Designing a minibinder against a Clostridium DUF3785 protein

The target is a DUF3785 domain-containing protein from Clostridium, and the sequence used here may be just one domain of it.

Target sequence: MIYKFKFEDKEYTLEEENLEYFANDENEELQEFDTEKVLELLSNSNEAEFQNAYYESCCSNCRAGKEEKKKVFDFLEFYFYAYGKNNKFITSSIDNQYDKKSFTRLNREGIVDKSYLVTVIVCKNCGMYSIEVEEFEL

The site lies mostly on strands, which present the aromatic side chains of Y54, Y55, Y79 and Y81 along with the acidic E77. Neighbouring loops add E56, K71, V72 and F136. The binder is a helical miniprotein of 84 residues.

Starting binder sequence: QSEEEREEARERNIPQMVPFLRELQHQARRLYGDDPERLELALAYIEERLGPDVPYDQAYIFFLHASAEGAEAFLRRHFGDPDQ

Backbone model:
Amino acid sequence: MIYKFKFEDKEYTLEEENLEYFANDENEELQEFDTEKVLELLSNSNEAEFQNAYYESCCSNCRAGKEEKKKVFDFLEFYFYAYGKNNKFITSSIDNQYDKKSFTRLNREGIVDKSYLVTVIVCKNCGMYSIEVEEFEL
Amino acid sequence: QSEEEREEARERNIPQMVPFLRELQHQARRLYGDDPERLELALAYIEERLGPDVPYDQAYIFFLHASAEGAEAFLRRHFGDPDQ
Repeated sequence: MIYKFKFEDKEYTLEEENLEYFANDENEELQEFDTEKVLELLSNSNEAEFQNAYYESCCSNCRAGKEEKKKVFDFLEFYFYAYGKNNKFITSSIDNQYDKKSFTRLNREGIVDKSYLVTVIVCKNCGMYSIEVEEFEL
Repeated sequence: QSEEEREEARERNIPQMVPFLRELQHQARRLYGDDPERLELALAYIEERLGPDVPYDQAYIFFLHASAEGAEAFLRRHFGDPDQ
């Protein structure tokens, strides 16, 4: 699976070969939810909109900004929610399933029981990216 | 019904988000006031996520995430130690 987007006239390609890490929740791991699923969700969504982000450590792949002794390093990031039932992925806030019902509505209907914040972080210089998944109570 | 639920969430949550925006701005000025370039980046970042022109759903995701971590801890993770 490959996901492509543009930011400020530069094209970024997210694929397995340039993933730095996928970090699932240590205690409430979301199953059936991996990099391929994330790239599929992003590719099918009209809502993914990456924005400038900044982190205090440089990209581990290209280290852009390190030689210039920058204090803050340039990334792109996008957040969305994944919803699970019994620790298995069901749907997300950017998925078109279930008519875009809210977590609260899906939970009340018994379709989901847990929400996760998914963060996609992309190095602005080299395009190496990471995915973090953390249970997050809505 | 989904639109009604969103409207109720907006009415409930907007009063909490404004104080947090102000807290983030306050902490950014406190932490990075002696570093104009870093302060400018921090204030721009905050405005892009919680400013008045940000769509509610986007602002709410950021608010929940950043407030759970706490304003100072969140800023240090993104913009680093003020003494460095």

All structures and changes in binding described here come from computation, and none has been measured. Each variant is made from the best design so far and compared with it.

Q: Binder F79, in the fourth helix, rests against target Y54 and V72. What does F79P do?

A: The replacement is predicted to be severely damaging, and no reliable binding pose emerges. Proline removes the aromatic ring and lacks the backbone NH that a helix uses, so both packing and local shape probably suffer.

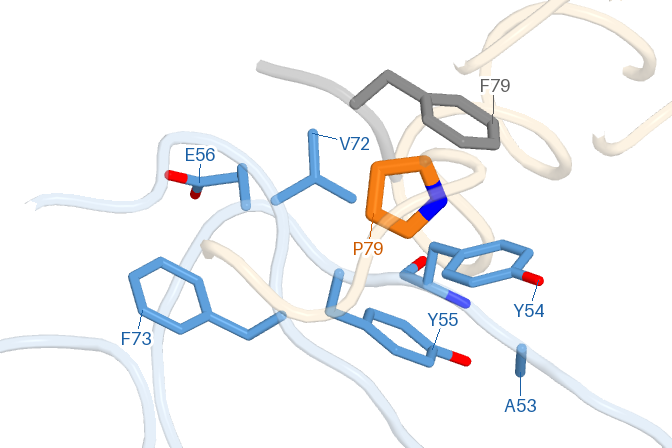
F79P laid onto the earlier pose near target Y54 and V72, with the old side chain gray, the new one orange and target residues blue. Each close-up shows one of several predicted models, with close polar atoms joined by dashes; the description keeps to bonds found in a majority of the models.

Q: Binder L41, in the second helix, packs against target Y54. How does L41I fare?

A: It is predicted to be tolerated, with no gain to carry forward. Isoleucine still meets Y54, while some contacts elsewhere come and go. A hydrophobic side chain of the same size seems to serve equally well.

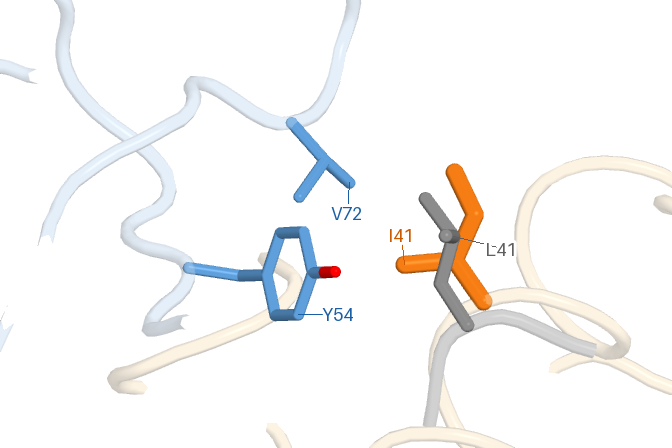
L41I beside target Y54 and V72.

Q: Binder D35, in a loop, forms a salt bridge with target K71. What follows from D35N?

A: Severe damage to binding is predicted, and the binder cannot be placed with confidence. Asparagine has nearly the shape of aspartate but no charge, which suggests that the negative charge facing K71 is what matters.

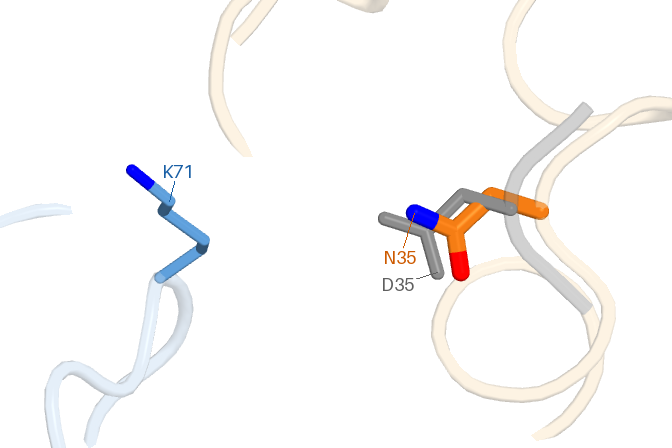
D35N beside target K71.

Q: Binder R38, in the second helix, lies against target V72 and K71, close to the lysine's like charge. What about R38I?

A: This is predicted to be highly damaging, leaving no dependable pose. Any relief from repulsion is apparently outweighed, perhaps because short, branched isoleucine cannot reproduce the packing of arginine's long chain.

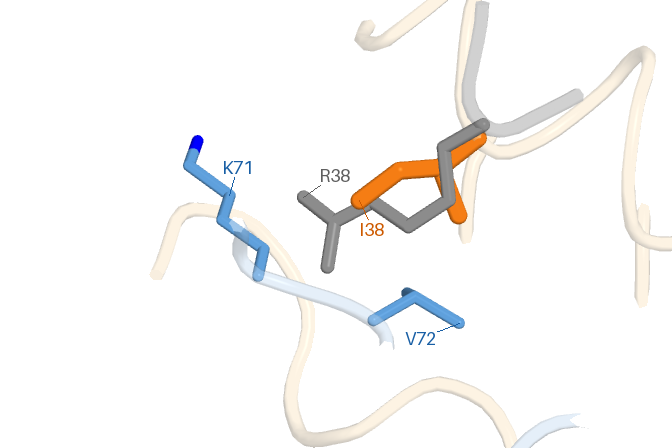
R38I beside target K71 and V72.

Q: Binder R49, in the second helix, makes a salt bridge with target E77 and a hydrogen bond to the N52 backbone. What happens with R49Q?

A: The prediction is severely damaging, with no trustworthy pose. Glutamine can donate hydrogen bonds, but it is shorter and neutral, so it probably cannot tie those partners together.

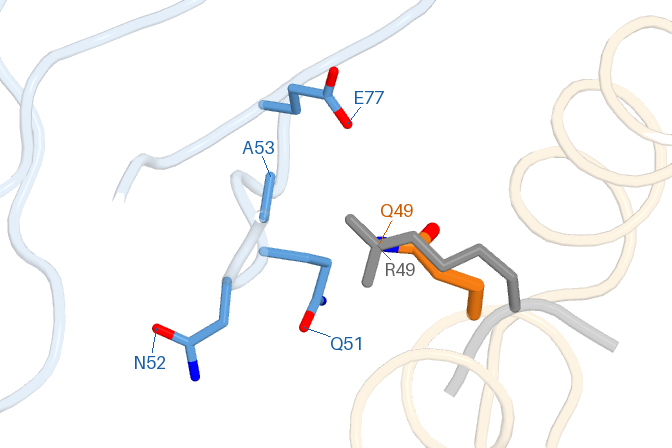
R49Q near target Q51, N52, A53 and E77.

Q: Binder R6, in the first helix, only grazes target K100. What is the effect of R6V?

A: Valine is predicted to be tolerated, and the best design so far stays unchanged. It makes no lasting target contact, and binder Q1 leaves target R105. Both original contacts appear to contribute little.

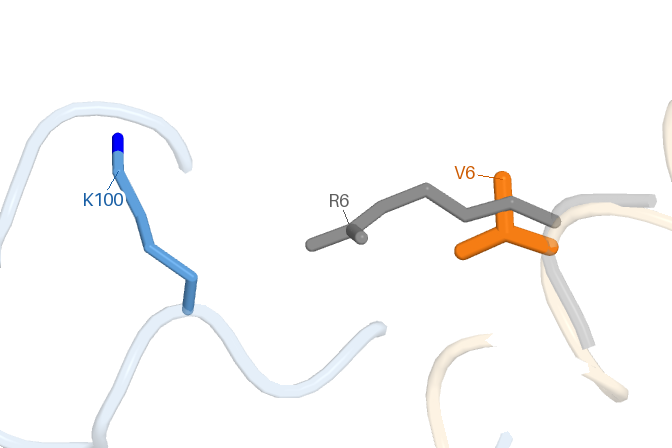
R6V near target K100.

Q: Binder Y60, in the third helix, brushes target Y81. How does Y60L turn out?

A: It is predicted to be clearly advantageous and becomes the best design so far. Leucine has no persistent target contact, and binder Q1 again leaves target R105, so the contacts do not explain the gain. Leucine's preference for helices might help the binder hold its shape.

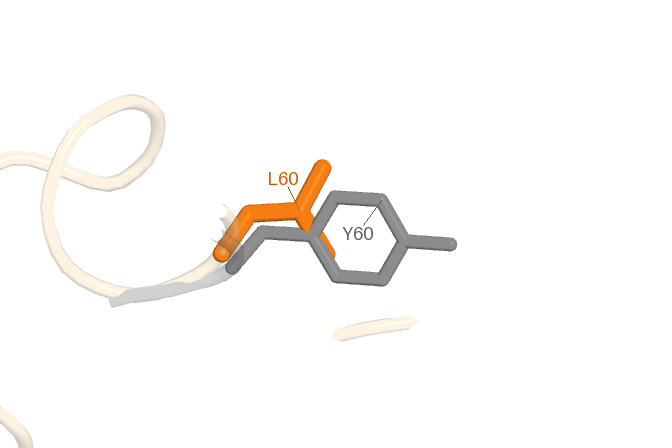
Y60L, with no target residue close enough to be drawn.

Q: Binder R77, in the fourth helix, now lightly touches target Y55 and E56. What does R77K bring?

A: The replacement is predicted to be plainly damaging. Lysine packs against Y55, shares a backbone hydrogen bond with E56 and forms a salt bridge with target E132. Elsewhere, despite some further gains, binder H65 loses its packing against target Y79 and L117, and binder E48 its bond to target Q51. Those losses may outweigh the new contacts.

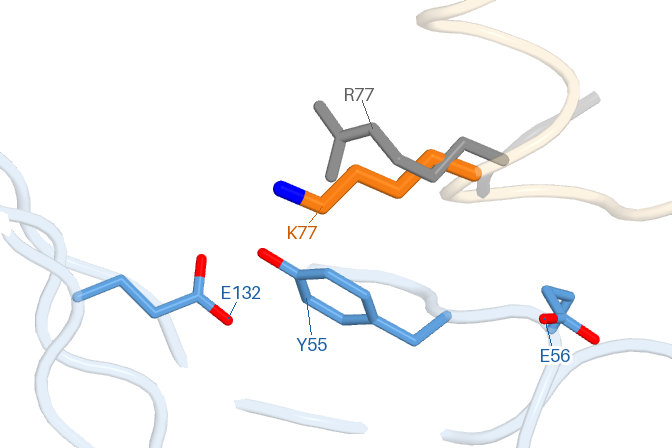
R77K beside target Y55, E56 and E132.

Q: Binder H65, in the third helix, hydrogen-bonds to target Y79 and nestles against Y79, L117 and F136. What comes of H65F?

A: A severely damaging effect is predicted. The binder adopts another pose, in which phenylalanine has no stable target contact. The larger ring cannot make histidine's hydrogen bond, so this pocket seems to need polarity or a closer fit.

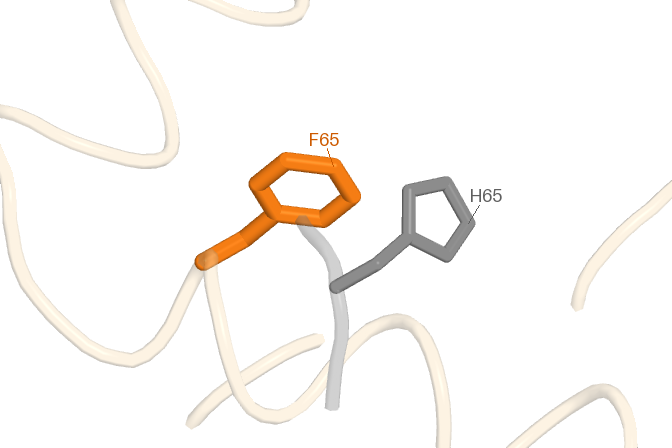
H65F, with the old binder laid onto the new pose and no target residue close enough to be drawn.

Q: Binder Q84, the terminal residue, hydrogen-bonds to target K71 through its backbone. How does Q84K compare?

A: It is predicted to be tolerated, making no real difference, and is not kept. Lysine only skims K71, suggesting that the terminal hydrogen bond is dispensable.

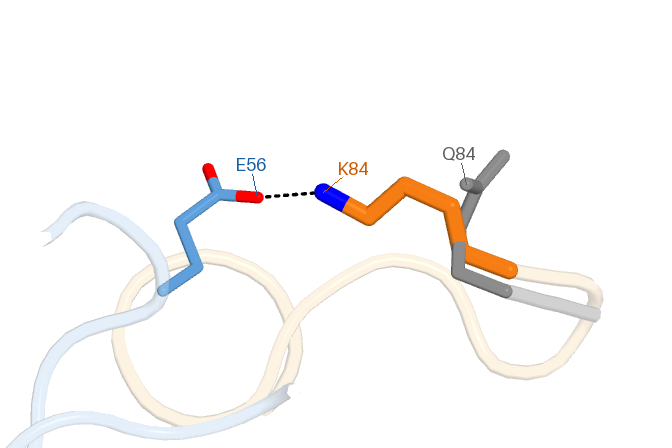
Q84K near target E56.

Q: What does R77S do to binder R77, with its light touch on target Y55 and E56?

A: Serine is predicted to be very damaging. The pose changes, and the residue loses regular contact with the target. Since lysine also falls short, arginine may offer something beyond charge, perhaps support for the binder's own fold, though its sparse target contacts leave the reason open.

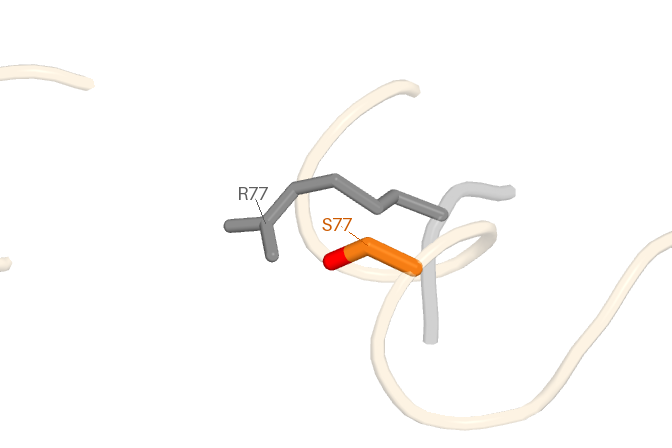
R77S, with the old binder laid onto the new pose and no target residue close enough to be drawn.

Q: Binder H78, in the fourth helix, hydrogen-bonds to the target backbone at Y54, pairs its own backbone with Y55 and E56, and packs against Y55. What about H78Y?

A: The change is predicted to be clearly damaging. The binder docks differently, and tyrosine keeps no consistent target contact. Its longer side chain probably cannot reproduce histidine's bond to the strand.

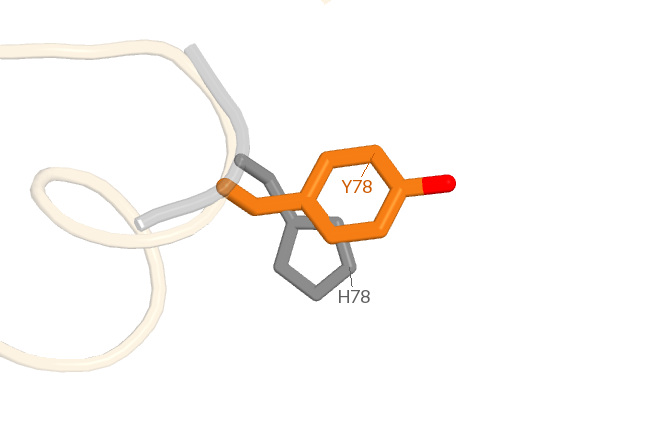
H78Y, with the old binder laid onto the new pose and no target residue close enough to be drawn.

Q: Binder Q58, in the third helix, just reaches target F78. What results from Q58E?

A: It is predicted to be severely damaging. Glutamate holds no steady contact and the pose shifts, separating binder L41 from target Y54, E48 from target Q51, and H65 from target F136. Repulsion from nearby target E49 is a plausible cause.

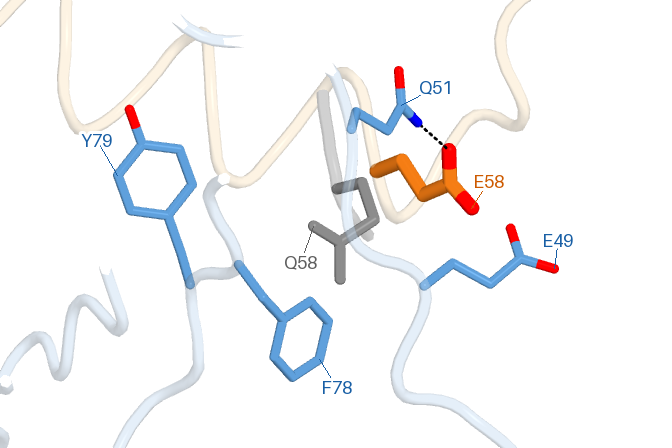
Q58E near target E49, Q51, F78 and Y79.

Q: Binder L41 now sits against both target Y54 and V72. How does L41A fare?

A: Alanine is predicted to be highly damaging. It has no lasting target contact, and the binder takes a different pose. Given that isoleucine is tolerated, this position seems to require hydrophobic bulk that a methyl group cannot supply.

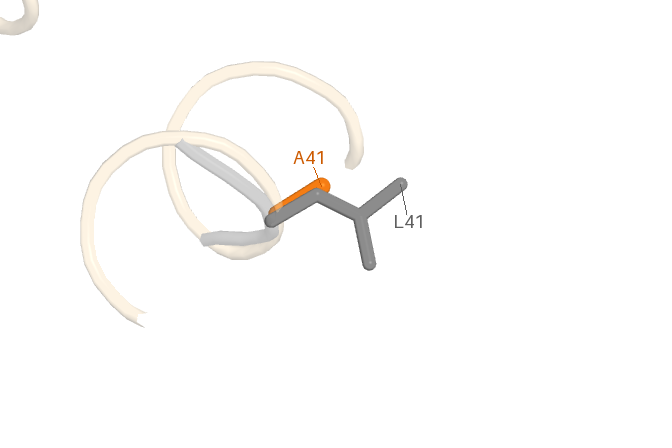
L41A, with the old binder laid onto the new pose and no target residue close enough to be drawn.

Q: Binder R49 packs against target Q51 while bonding to N52 and E77. What is the outcome of R49M?

A: Severe damage is predicted, with no convincing pose. Methionine offers a long, flexible chain but neither charge nor a hydrogen-bond donor. Together with the glutamine variant, this points to a need for arginine's charged tip.

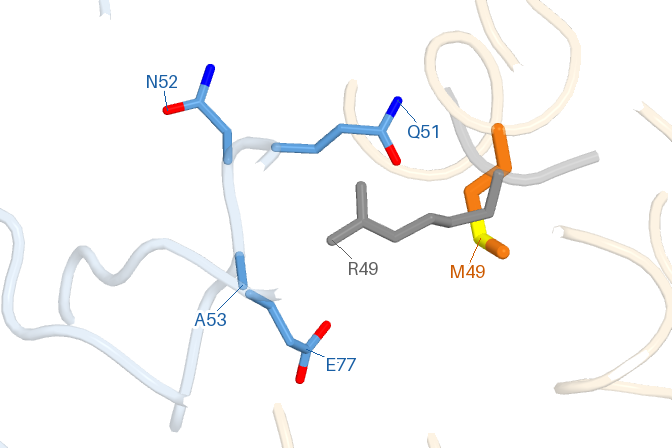
R49M laid onto the earlier pose near target Q51, N52, A53 and E77.

Q: Binder L64, in the third helix, leans on target F136. What does L64Q do?

A: Glutamine is predicted to be plainly advantageous, and it joins Y60L in the best design so far. It keeps the packing against F136 and adds a hydrogen bond to target Y81, although binder E48 loses its bond to target Q51. The likely benefit is a side chain whose stem covers one ring while its amide engages a neighbouring tyrosine.

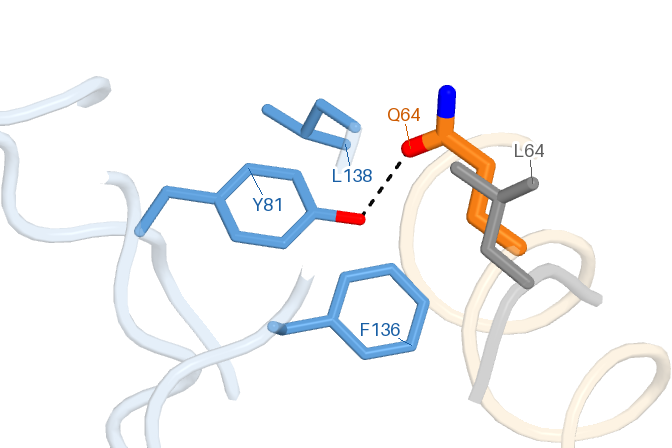
L64Q beside target Y81, F136 and L138.

Q: Binder E48, in the second helix, makes only glancing contact with target Q51 and N52. What happens with E48N?

A: This is predicted to be clearly damaging. Asparagine still grazes Q51, but the pose shifts. Despite new contacts elsewhere, binder Q64 loses target Y81 and F136, and binder H65 stops packing against target Y79. Those losses may account for the result, although the local contacts do not explain the shift.

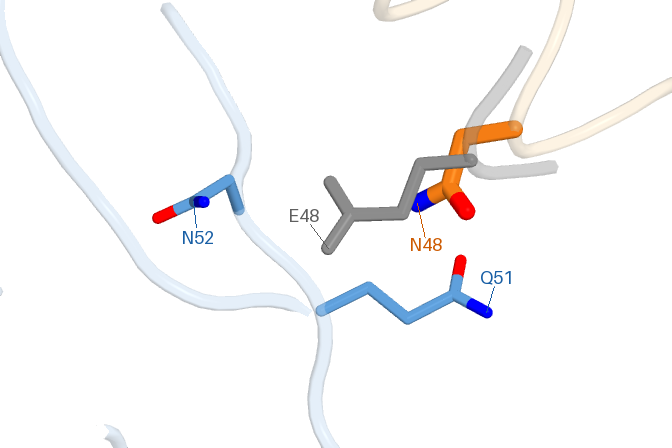
E48N near target Q51 and N52.

The best design overall carries Y60L+L64Q. It is predicted to bind far better than the starting design, with a confidently modelled interface.

Final binder sequence: QSEEEREEARERNIPQMVPFLRELQHQARRLYGDDPERLELALAYIEERLGPDVPYDQALIFFQHASAEGAEAFLRRHFGDPDQ

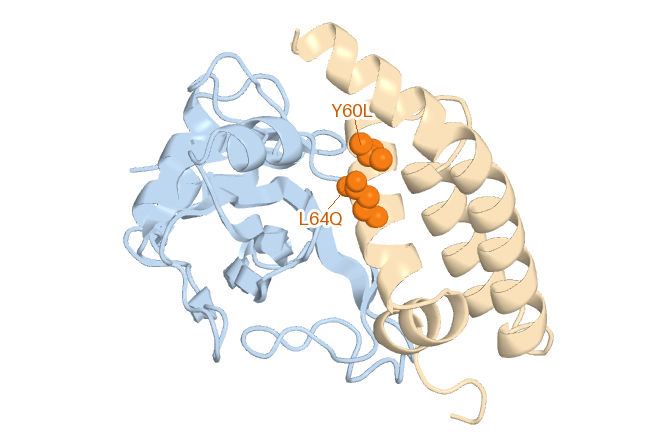
The final complex, with the target pale blue, the binder pale orange and the side chains that differ from the start as orange spheres.

For this target, the predictions favor hydrophobic packing held in place by specific polar contacts. Target Y54 and V72 call for leucine or isoleucine at binder position 41, phenylalanine at 79 and the long arginine at 38. Binder D35 supplies a negative charge for target K71, and R49 a positive one for target E77. Histidines suit positions 65 and 78, where they both pack and hydrogen-bond, and glutamine at 64 serves target Y81 and F136 together. Binder Y45, against target A53, Y54 and E77, also lines the interface but is untested.

The predictions further favor leucine at binder position 60 and keeping E48, Q58 and R77, while positions 6 and 84 appear more forgiving. They argue against neutralizing the salt bridges at 35 and 49, shrinking residue 41, replacing either interface histidine with a larger ring, putting proline at 79, or placing an acid at 58 near target E49.